The target is a thioredoxin family protein from Ignavibacteriota.

Target sequence: MNDIITKGISNGISYEAYRELIDTLLAEGKATGLDQSEKRVADTRLNVARMRRNDKTIGILDEVQETLSSIDRPQTWLIITEGWCGDSSQVIPVINRMAEVNPAISLKHVMRDENDDLMNLFLTNEAKSIPKIIVIDEESKEVIGTWGPRPAELQAKAIARKNDPNPISSHDFAIQTQQWYNADKGVSIQKEFIEVVKDRVESV

Starting nanobody, numbered sequentially along the chain: QVQLQESGGGLVQAGGSLRLSCAASGSISQIVAMTWYRQAPGKQREWVATMMNLGGTLYASSVEGRFTLSRDNAKNTVYLQMNSLKPEDTAVYYCNLLTNDGKYWGQGTQVTVSS

A model of the two together, with the target as the first chain:
Amino acid sequence: MNDIITKGISNGISYEAYRELIDTLLAEGKATGLDQSEKRVADTRLNVARMRRNDKTIGILDEVQETLSSIDRPQTWLIITEGWCGDSSQVIPVINRMAEVNPAISLKHVMRDENDDLMNLFLTNEAKSIPKIIVIDEESKEVIGTWGPRPAELQAKAIARKNDPNPISSHDFAIQTQQWYNADKGVSIQKEFIEVVKDRVESV
Amino acid sequence: QVQLQESGGGLVQAGGSLRLSCAASGSISQIVAMTWYRQAPGKQREWVATMMNLGGTLYASSVEGRFTLSRDNAKNTVYLQMNSLKPEDTAVYYCNLLTNDGKYWGQGTQVTVSS
Repeated sequence: MNDIITKGISNGISYEAYRELIDTLLAEGKATGLDQSEKRVADTRLNVARMRRNDKTIGILDEVQETLSSIDRPQTWLIITEGWCGDSSQVIPVINRMAEVNPAISLKHVMRDENDDLMNLFLTNEAKSIPKIIVIDEESKEVIGTWGPRPAELQAKAIARKNDPNPISSHDFAIQTQQWYNADKGVSIQKEFIEVVKDRVESV
Repeated sequence: QVQLQESGGGLVQAGGSLRLSCAASGSISQIVAMTWYRQAPGKQREWVATMMNLGGTLYASSVEGRFTLSRDNAKNTVYLQMNSLKPEDTAVYYCNLLTNDGKYWGQGTQVTVSS
């Protein structure tokens, strides 16, 4: 397994520690990462509220819970993230709820700005997009899949906006993105991510 | 199971320097961050500085440029070099260790800066 990935796993922190780091820094007017602008701090504050709500309200679909429970091989789910990332605030609580279903799953988080080498191995369309989830089989030490930064429908909207000669503002797009997540209620995240992580009969 | 020991406090004249140490021992899980707080008599505990596990540092505006974090990973020890000390820096200084399984506090070390 790549030494960069091994280092990322060993430095990875739990969901509880990730949340506590964010809360500790935010209480002092700070964000995770290199950019300590008022905007990043404000975005982090919104994200804490979003994650608190998602922790209370996200339910796991019955078919997803059954599939997760059937996973026999230990896996590590390594997430590249930052506290200011709006997509992370919607995605990560769902992934955490999924990971809680099966003790064979180990969920870990690393900060993008402290792990630039890892981020460069897992680009999305040549960009350092987060959240990015790397799924590692613990027995074989192989990456068995990745997911991120967004559900496919939402990613298609982001690409369409990028290619629009007269796009809506980044601010308005961020609002629409969060509204989309709130309406989806974590369903698309679950349906997509379960296909990455479920046990497979050796296909080839 | 984790013990934190601060040291290096004392009495110093304004403009002087001190170096605080926070040494962690015991069964330490994955370290997330080590943070210095301070508390002056009659005041709320105030954040001073945080060192993240991979070396990133953040400082309160009141100490930035005067205080510097460093560490010795072999000893699980974080240092706070405090330069250009002011009477307003007088406080008990506490270190806090955030790990994957919880937060841990030291007992504190007194820093007194005379005018």

All structures and binding effects described here are computed estimates that await experimental confirmation.

## Variant L98F/K103E

Both swaps lie in the nanobody's CDR3, where L98 rests against the target's E20 and L21, and K103 forms a salt bridge with E20. Predicted binding is greatly reduced relative to the starting design, and no reliable model of the complex emerges. Glutamate at 103 would probably repel E20, and phenylalanine may crowd the target helix, but the two effects cannot be separated.

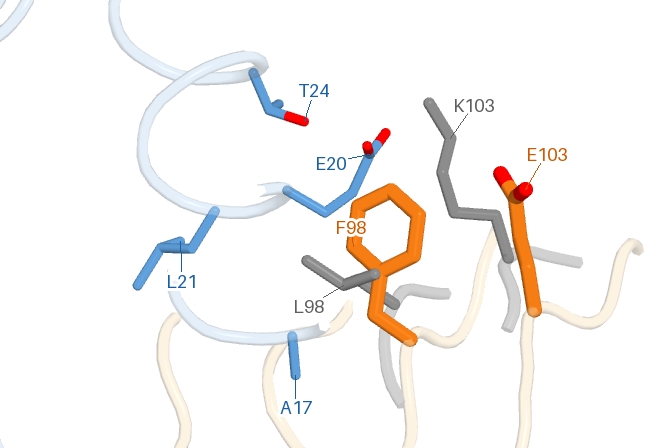
L98F/K103E near target residues A17, E20, L21 and T24, with old side chains in gray, new ones in orange and the target's residues in blue. Only one of the repeated predictions is pictured each time, with dashes for its possible hydrogen bonds; the description keeps to bonds found in a majority of the models.

## Variant L54N/G55E

In CDR2, L54 lies against the target's E114, which G55 only grazes. The pair is predicted to weaken binding, and the nanobody's placement becomes uncertain. Either the loss of leucine's nonpolar surface or the arrival of a negative charge beside the target's acidic D113 and E114 could be responsible.

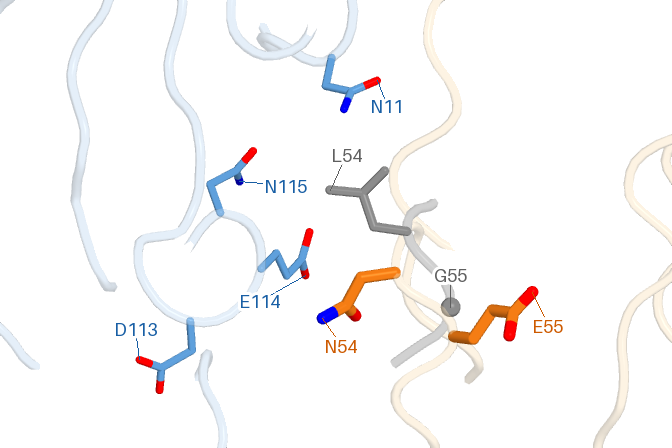
L54N/G55E with target residues N11, D113, E114 and N115.

## Variant L54F/N100S

This variant replaces L54, the contact with target E114, together with CDR3 residue N100, which touches the target's I13 and hydrogen-bonds to the backbone of S14. It is far inferior by the score and yields no dependable binding geometry. Serine may be too short to reach S14, or the aromatic ring may fit poorly at 54.

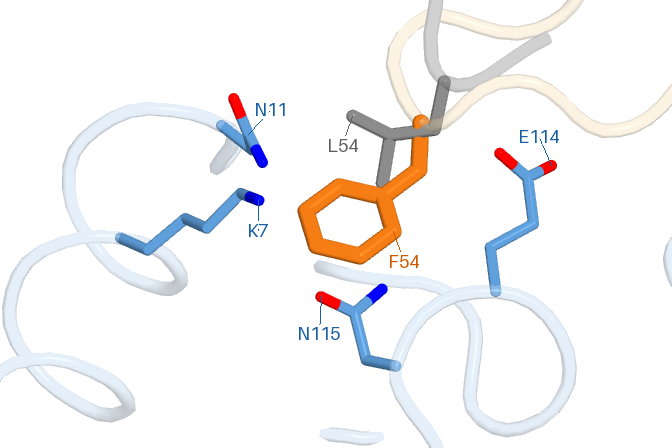
L54F with target residues K7, N11, E114 and N115.

## Variant N100H

Here N100, the nanobody's link to target I13 and S14, is changed alone. The predicted effect is strongly negative. No trustworthy pose is available to inspect, but a bulkier, rigid imidazole plausibly cannot reproduce asparagine's hydrogen bond to this target loop.

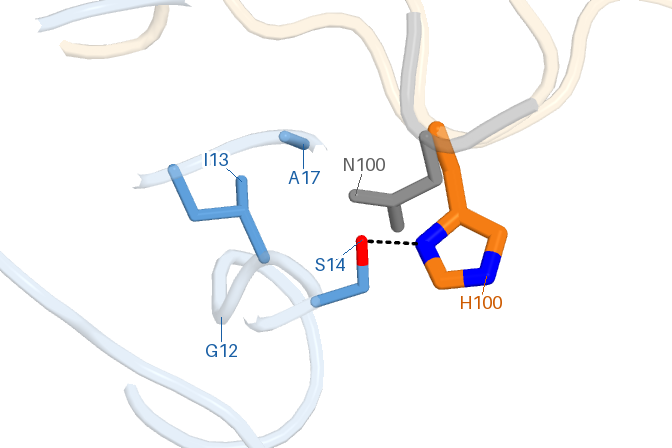
N100H with target residues G12, I13, S14 and A17.

## Variant T50S/L98H

The nanobody's T50, in CDR2, contacts the target's L25, while L98 covers E20 and L21. Predicted binding is reduced, and the model does not settle on a clear arrangement. Both swaps remove nonpolar surface facing a target leucine, which may explain the loss, although neither is tested alone. The starting design remains the current lead.

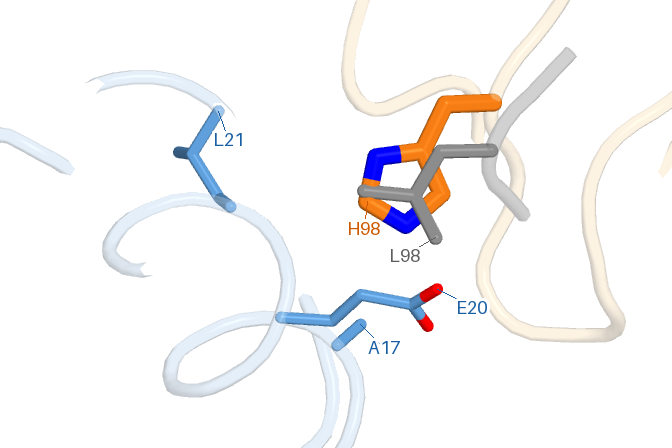
L98H with target residues A17, E20 and L21.

## Variant G56I/N100D

G56 in CDR2 makes only marginal contact with the target's E114, and N100 again supplies the bond to the S14 backbone. Together these swaps are predicted to strengthen binding, and the variant becomes the current lead.

I56 spreads across target residues G33, L34, D113 and E114, apparently filling space that glycine leaves empty. D100 gives up the I13 contact but keeps the backbone bond and adds a second hydrogen bond to S14, as suits a short carboxylate beside a serine. Elsewhere, the nanobody gains hydrogen bonds from Q30 to the N11 backbone and from the L54 backbone to E114, and M52 meets E114, while L58 loses K30. Either swap could account for the gain.

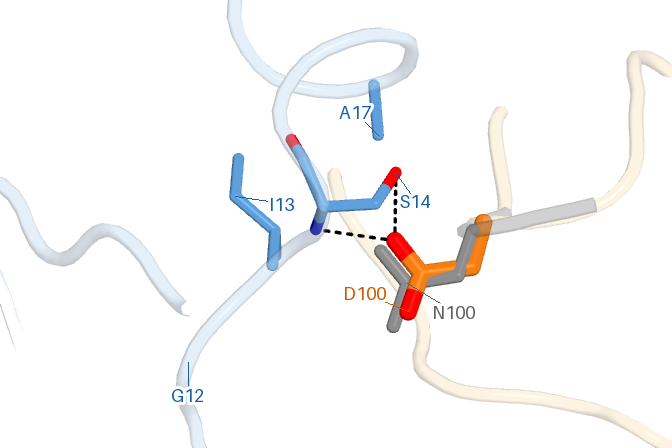
N100D with target residues G12, I13, S14 and A17.

## Variant L58S/K103L

In the current lead, CDR2 residue L58 sits against the target's L25 and Q36, and K103 pairs with E20. Replacing both is predicted to diminish binding sharply, leaving the docking unresolved. Serine would offer L25 little nonpolar surface, and leucine cannot form a salt bridge, so both swaps may contribute.

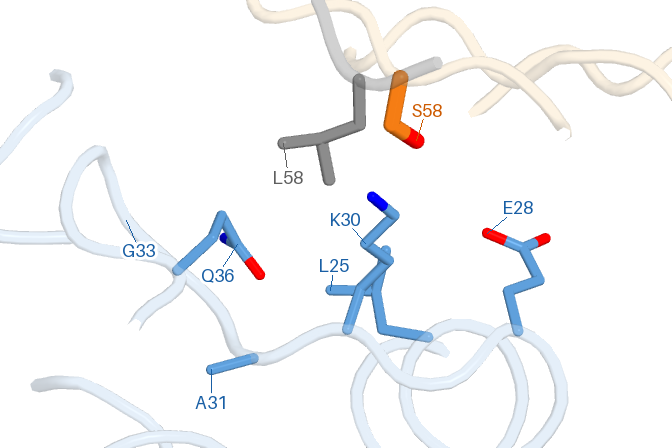
L58S with target residues L25, E28, K30, A31, G33 and Q36.

## Variant V32I

V32 in CDR1 nestles against the target's I13 and L21, and this swap lengthens it by one carbon. The variant is inferior to the current lead by the score. I32 retains both partners and also reaches A17, so the contacts do not explain the decline. The site may simply be too snug for the larger residue.

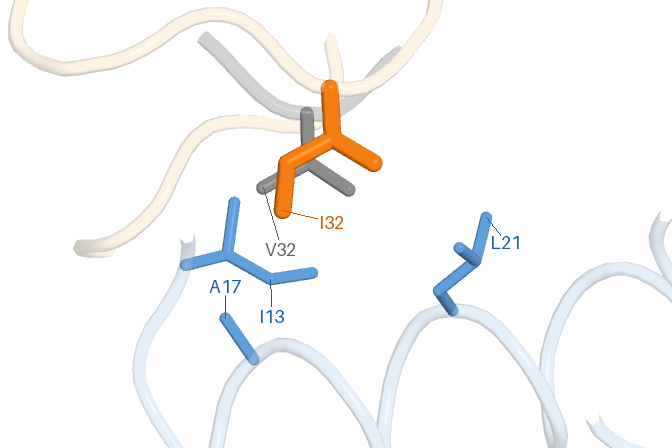
V32I with target residues I13, A17 and L21.

## Variant G55R/L58M

The backbone of G55 now hydrogen-bonds to the target's E114, while L58 contacts L25 and Q36. Predicted binding is improved, and both swaps are carried into the current lead.

R55 preserves the backbone bond and adds one to the backbone of target D113, and the I56 backbone also bonds to E114. M58 keeps L25 and trades Q36 for K30. Arginine's charge should suit this acidic patch, and flexible methionine may adapt well to the target's surface, but this comparison cannot divide the credit.

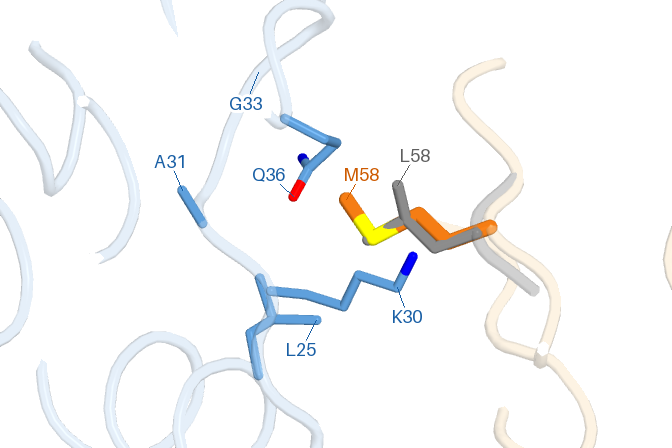
L58M with target residues L25, K30, A31, G33 and Q36.

## Variant D100K

The nanobody's D100 holds the target's S14 through two hydrogen bonds. With lysine in its place, predicted binding is severely reduced and no credible complex is obtained. A long, positive side chain cannot accept hydrogen bonds as aspartate does. Taken with the histidine result, this suggests a site suited to a compact acceptor.

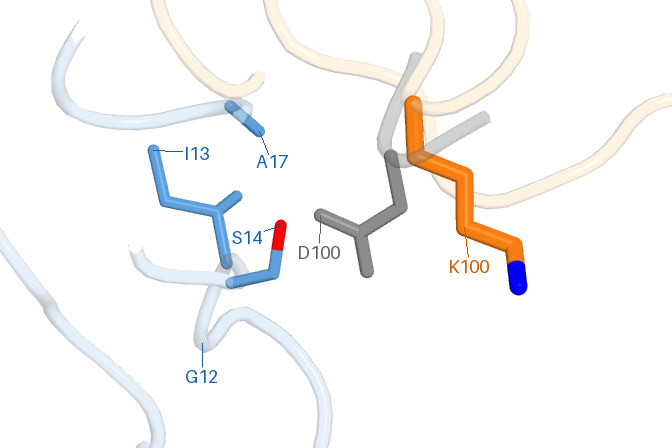
D100K with target residues G12, I13, S14 and A17.

## Variant R55G/T99D

R55 bonds to the target's D113 and E114, whereas T99 in CDR3 scarcely reaches A17. Predicted binding is essentially unchanged, so the current lead stays as it is.

G55 and D99 make only slight contact with the target, and the hydrogen bonds from Q30 to N11 and from I56 to E114 disappear. Arginine therefore seems dispensable, which points to M58 as the source of the earlier gain, although T99D could be masking a loss.

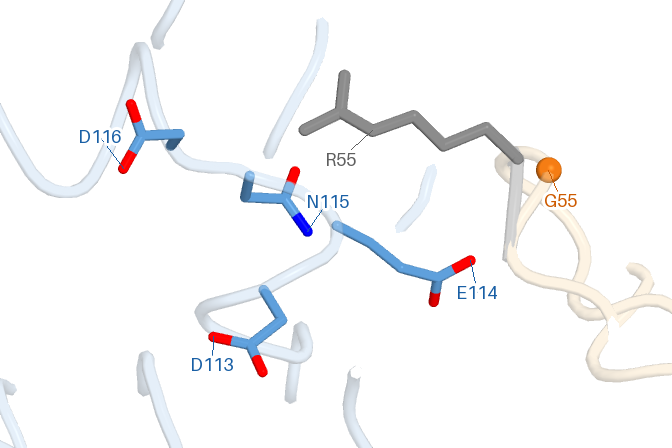
R55G with target residues D113, E114, N115 and D116.

## Variant M52H

M52 in CDR2 presses against the target's L21 in the current lead. The predicted effect of histidine here is large and negative. H52 still touches L21 and also reaches target M111, but L54 loses its packing against E114, and I56 loses D113. A rigid, polar ring probably fits this greasy site poorly and disturbs the rest of the loop.

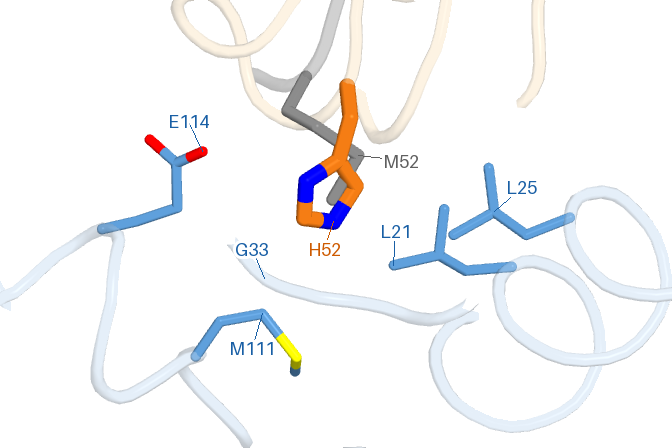
M52H with target residues L21, L25, G33, M111 and E114.

## Variant N53Q

N53 in CDR2 hydrogen-bonds to the backbone of the target's N11, and glutamine extends the same amide by one methylene. This swap is predicted to boost binding and joins the current lead.

Q53 keeps that bond, packs against N11, and bonds to E114 through its own backbone. Q30 also gains a bond to the target's S10 backbone, M52 reaches L25, and D100 touches I13. The extra length likely lets this residue span N11 and E114 while its neighbors seat more closely.

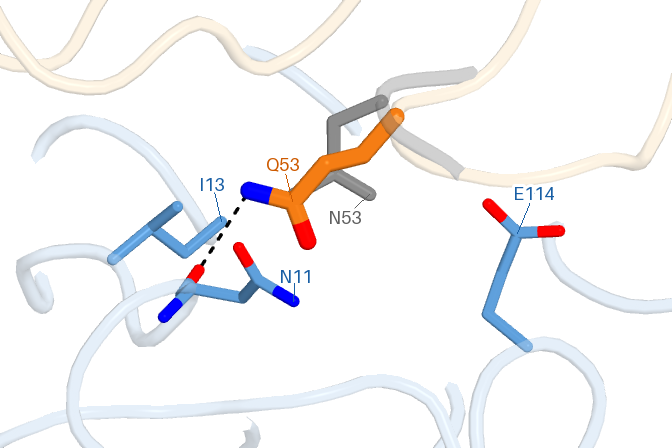
N53Q with target residues N11, I13 and E114.

## Variant L54G

The nanobody's L54 engages target E114 through both side-chain packing and a backbone hydrogen bond. Removing the side chain is predicted to weaken binding. G54 retains the hydrogen bond, but the packing is gone, as is the bond from the Q53 backbone to E114. Leucine probably provides contact surface while steadying a loop that glycine makes more flexible.

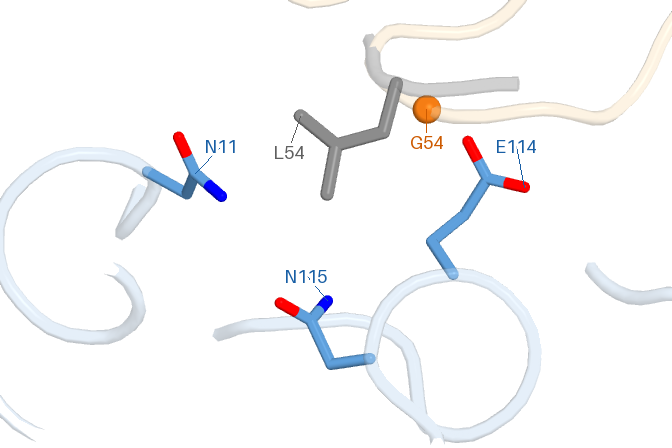
L54G with target residues N11, E114 and N115.

## Variant T99V

T99 sits at the edge of the interface, just brushing the target's A17, and valine replaces its hydroxyl with a methyl group. The variant is about level with the current lead by the score and is not retained. V99 remains equally peripheral, although D100 now also packs against S14. As with T99D, the result suggests that this side chain matters little.

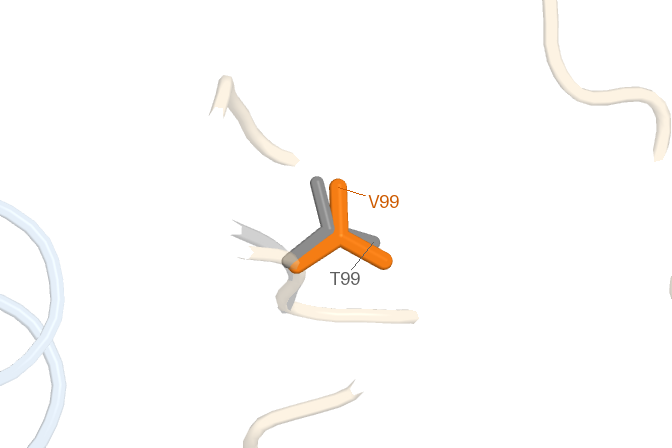
T99V, with no target residue close enough to be drawn.

## The final design and the target's preferences

The best design overall carries N53Q/G55R/G56I/L58M/N100D. It is far superior to the starting nanobody by the score, and its interface is modelled with confidence.

Final sequence: QVQLQESGGGLVQAGGSLRLSCAASGSISQIVAMTWYRQAPGKQREWVATMMQLRITMYASSVEGRFTLSRDNAKNTVYLQMNSLKPEDTAVYYCNLLTDDGKYWGQGTQVTVSS

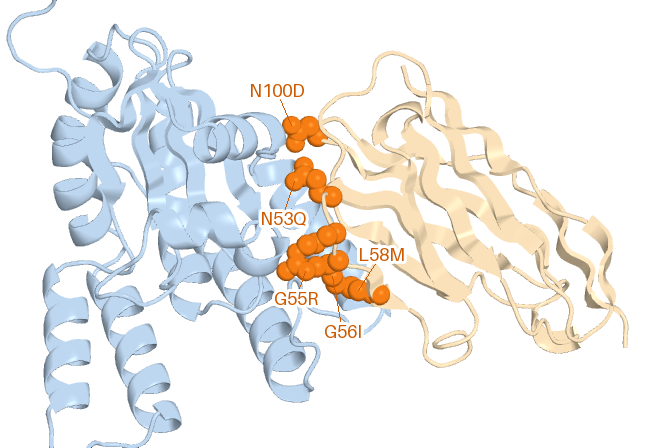
The whole final complex, with the target in pale blue, the nanobody in pale orange and the side chains that differ from the start as orange spheres.

The predictions favor nonpolar side chains of moderate size over the target's I13, L21 and L25, supplied by nanobody residues V32, M52, M58 and L98. Framework residue W47, which is never varied, covers the neighboring E28 and K30. Fit appears to matter more than bulk, since isoleucine at 32 and histidine at 52 both add a contact yet lower predicted binding.

Around the target's D113 and E114, the models favor CDR2 backbone hydrogen bonds supported by aliphatic residues at 54 and 56, with glutamine at 53 bridging to N11. Glycine at 54 is disfavored, while positions 55 and 99 appear more tolerant.

In CDR3, the predictions favor a compact hydrogen-bond acceptor at 100 for the target's S14, with aspartate in the best design and histidine and lysine to be avoided. They also support keeping lysine at 103 opposite E20 and leucine at 98, although the evidence for both comes only from paired swaps.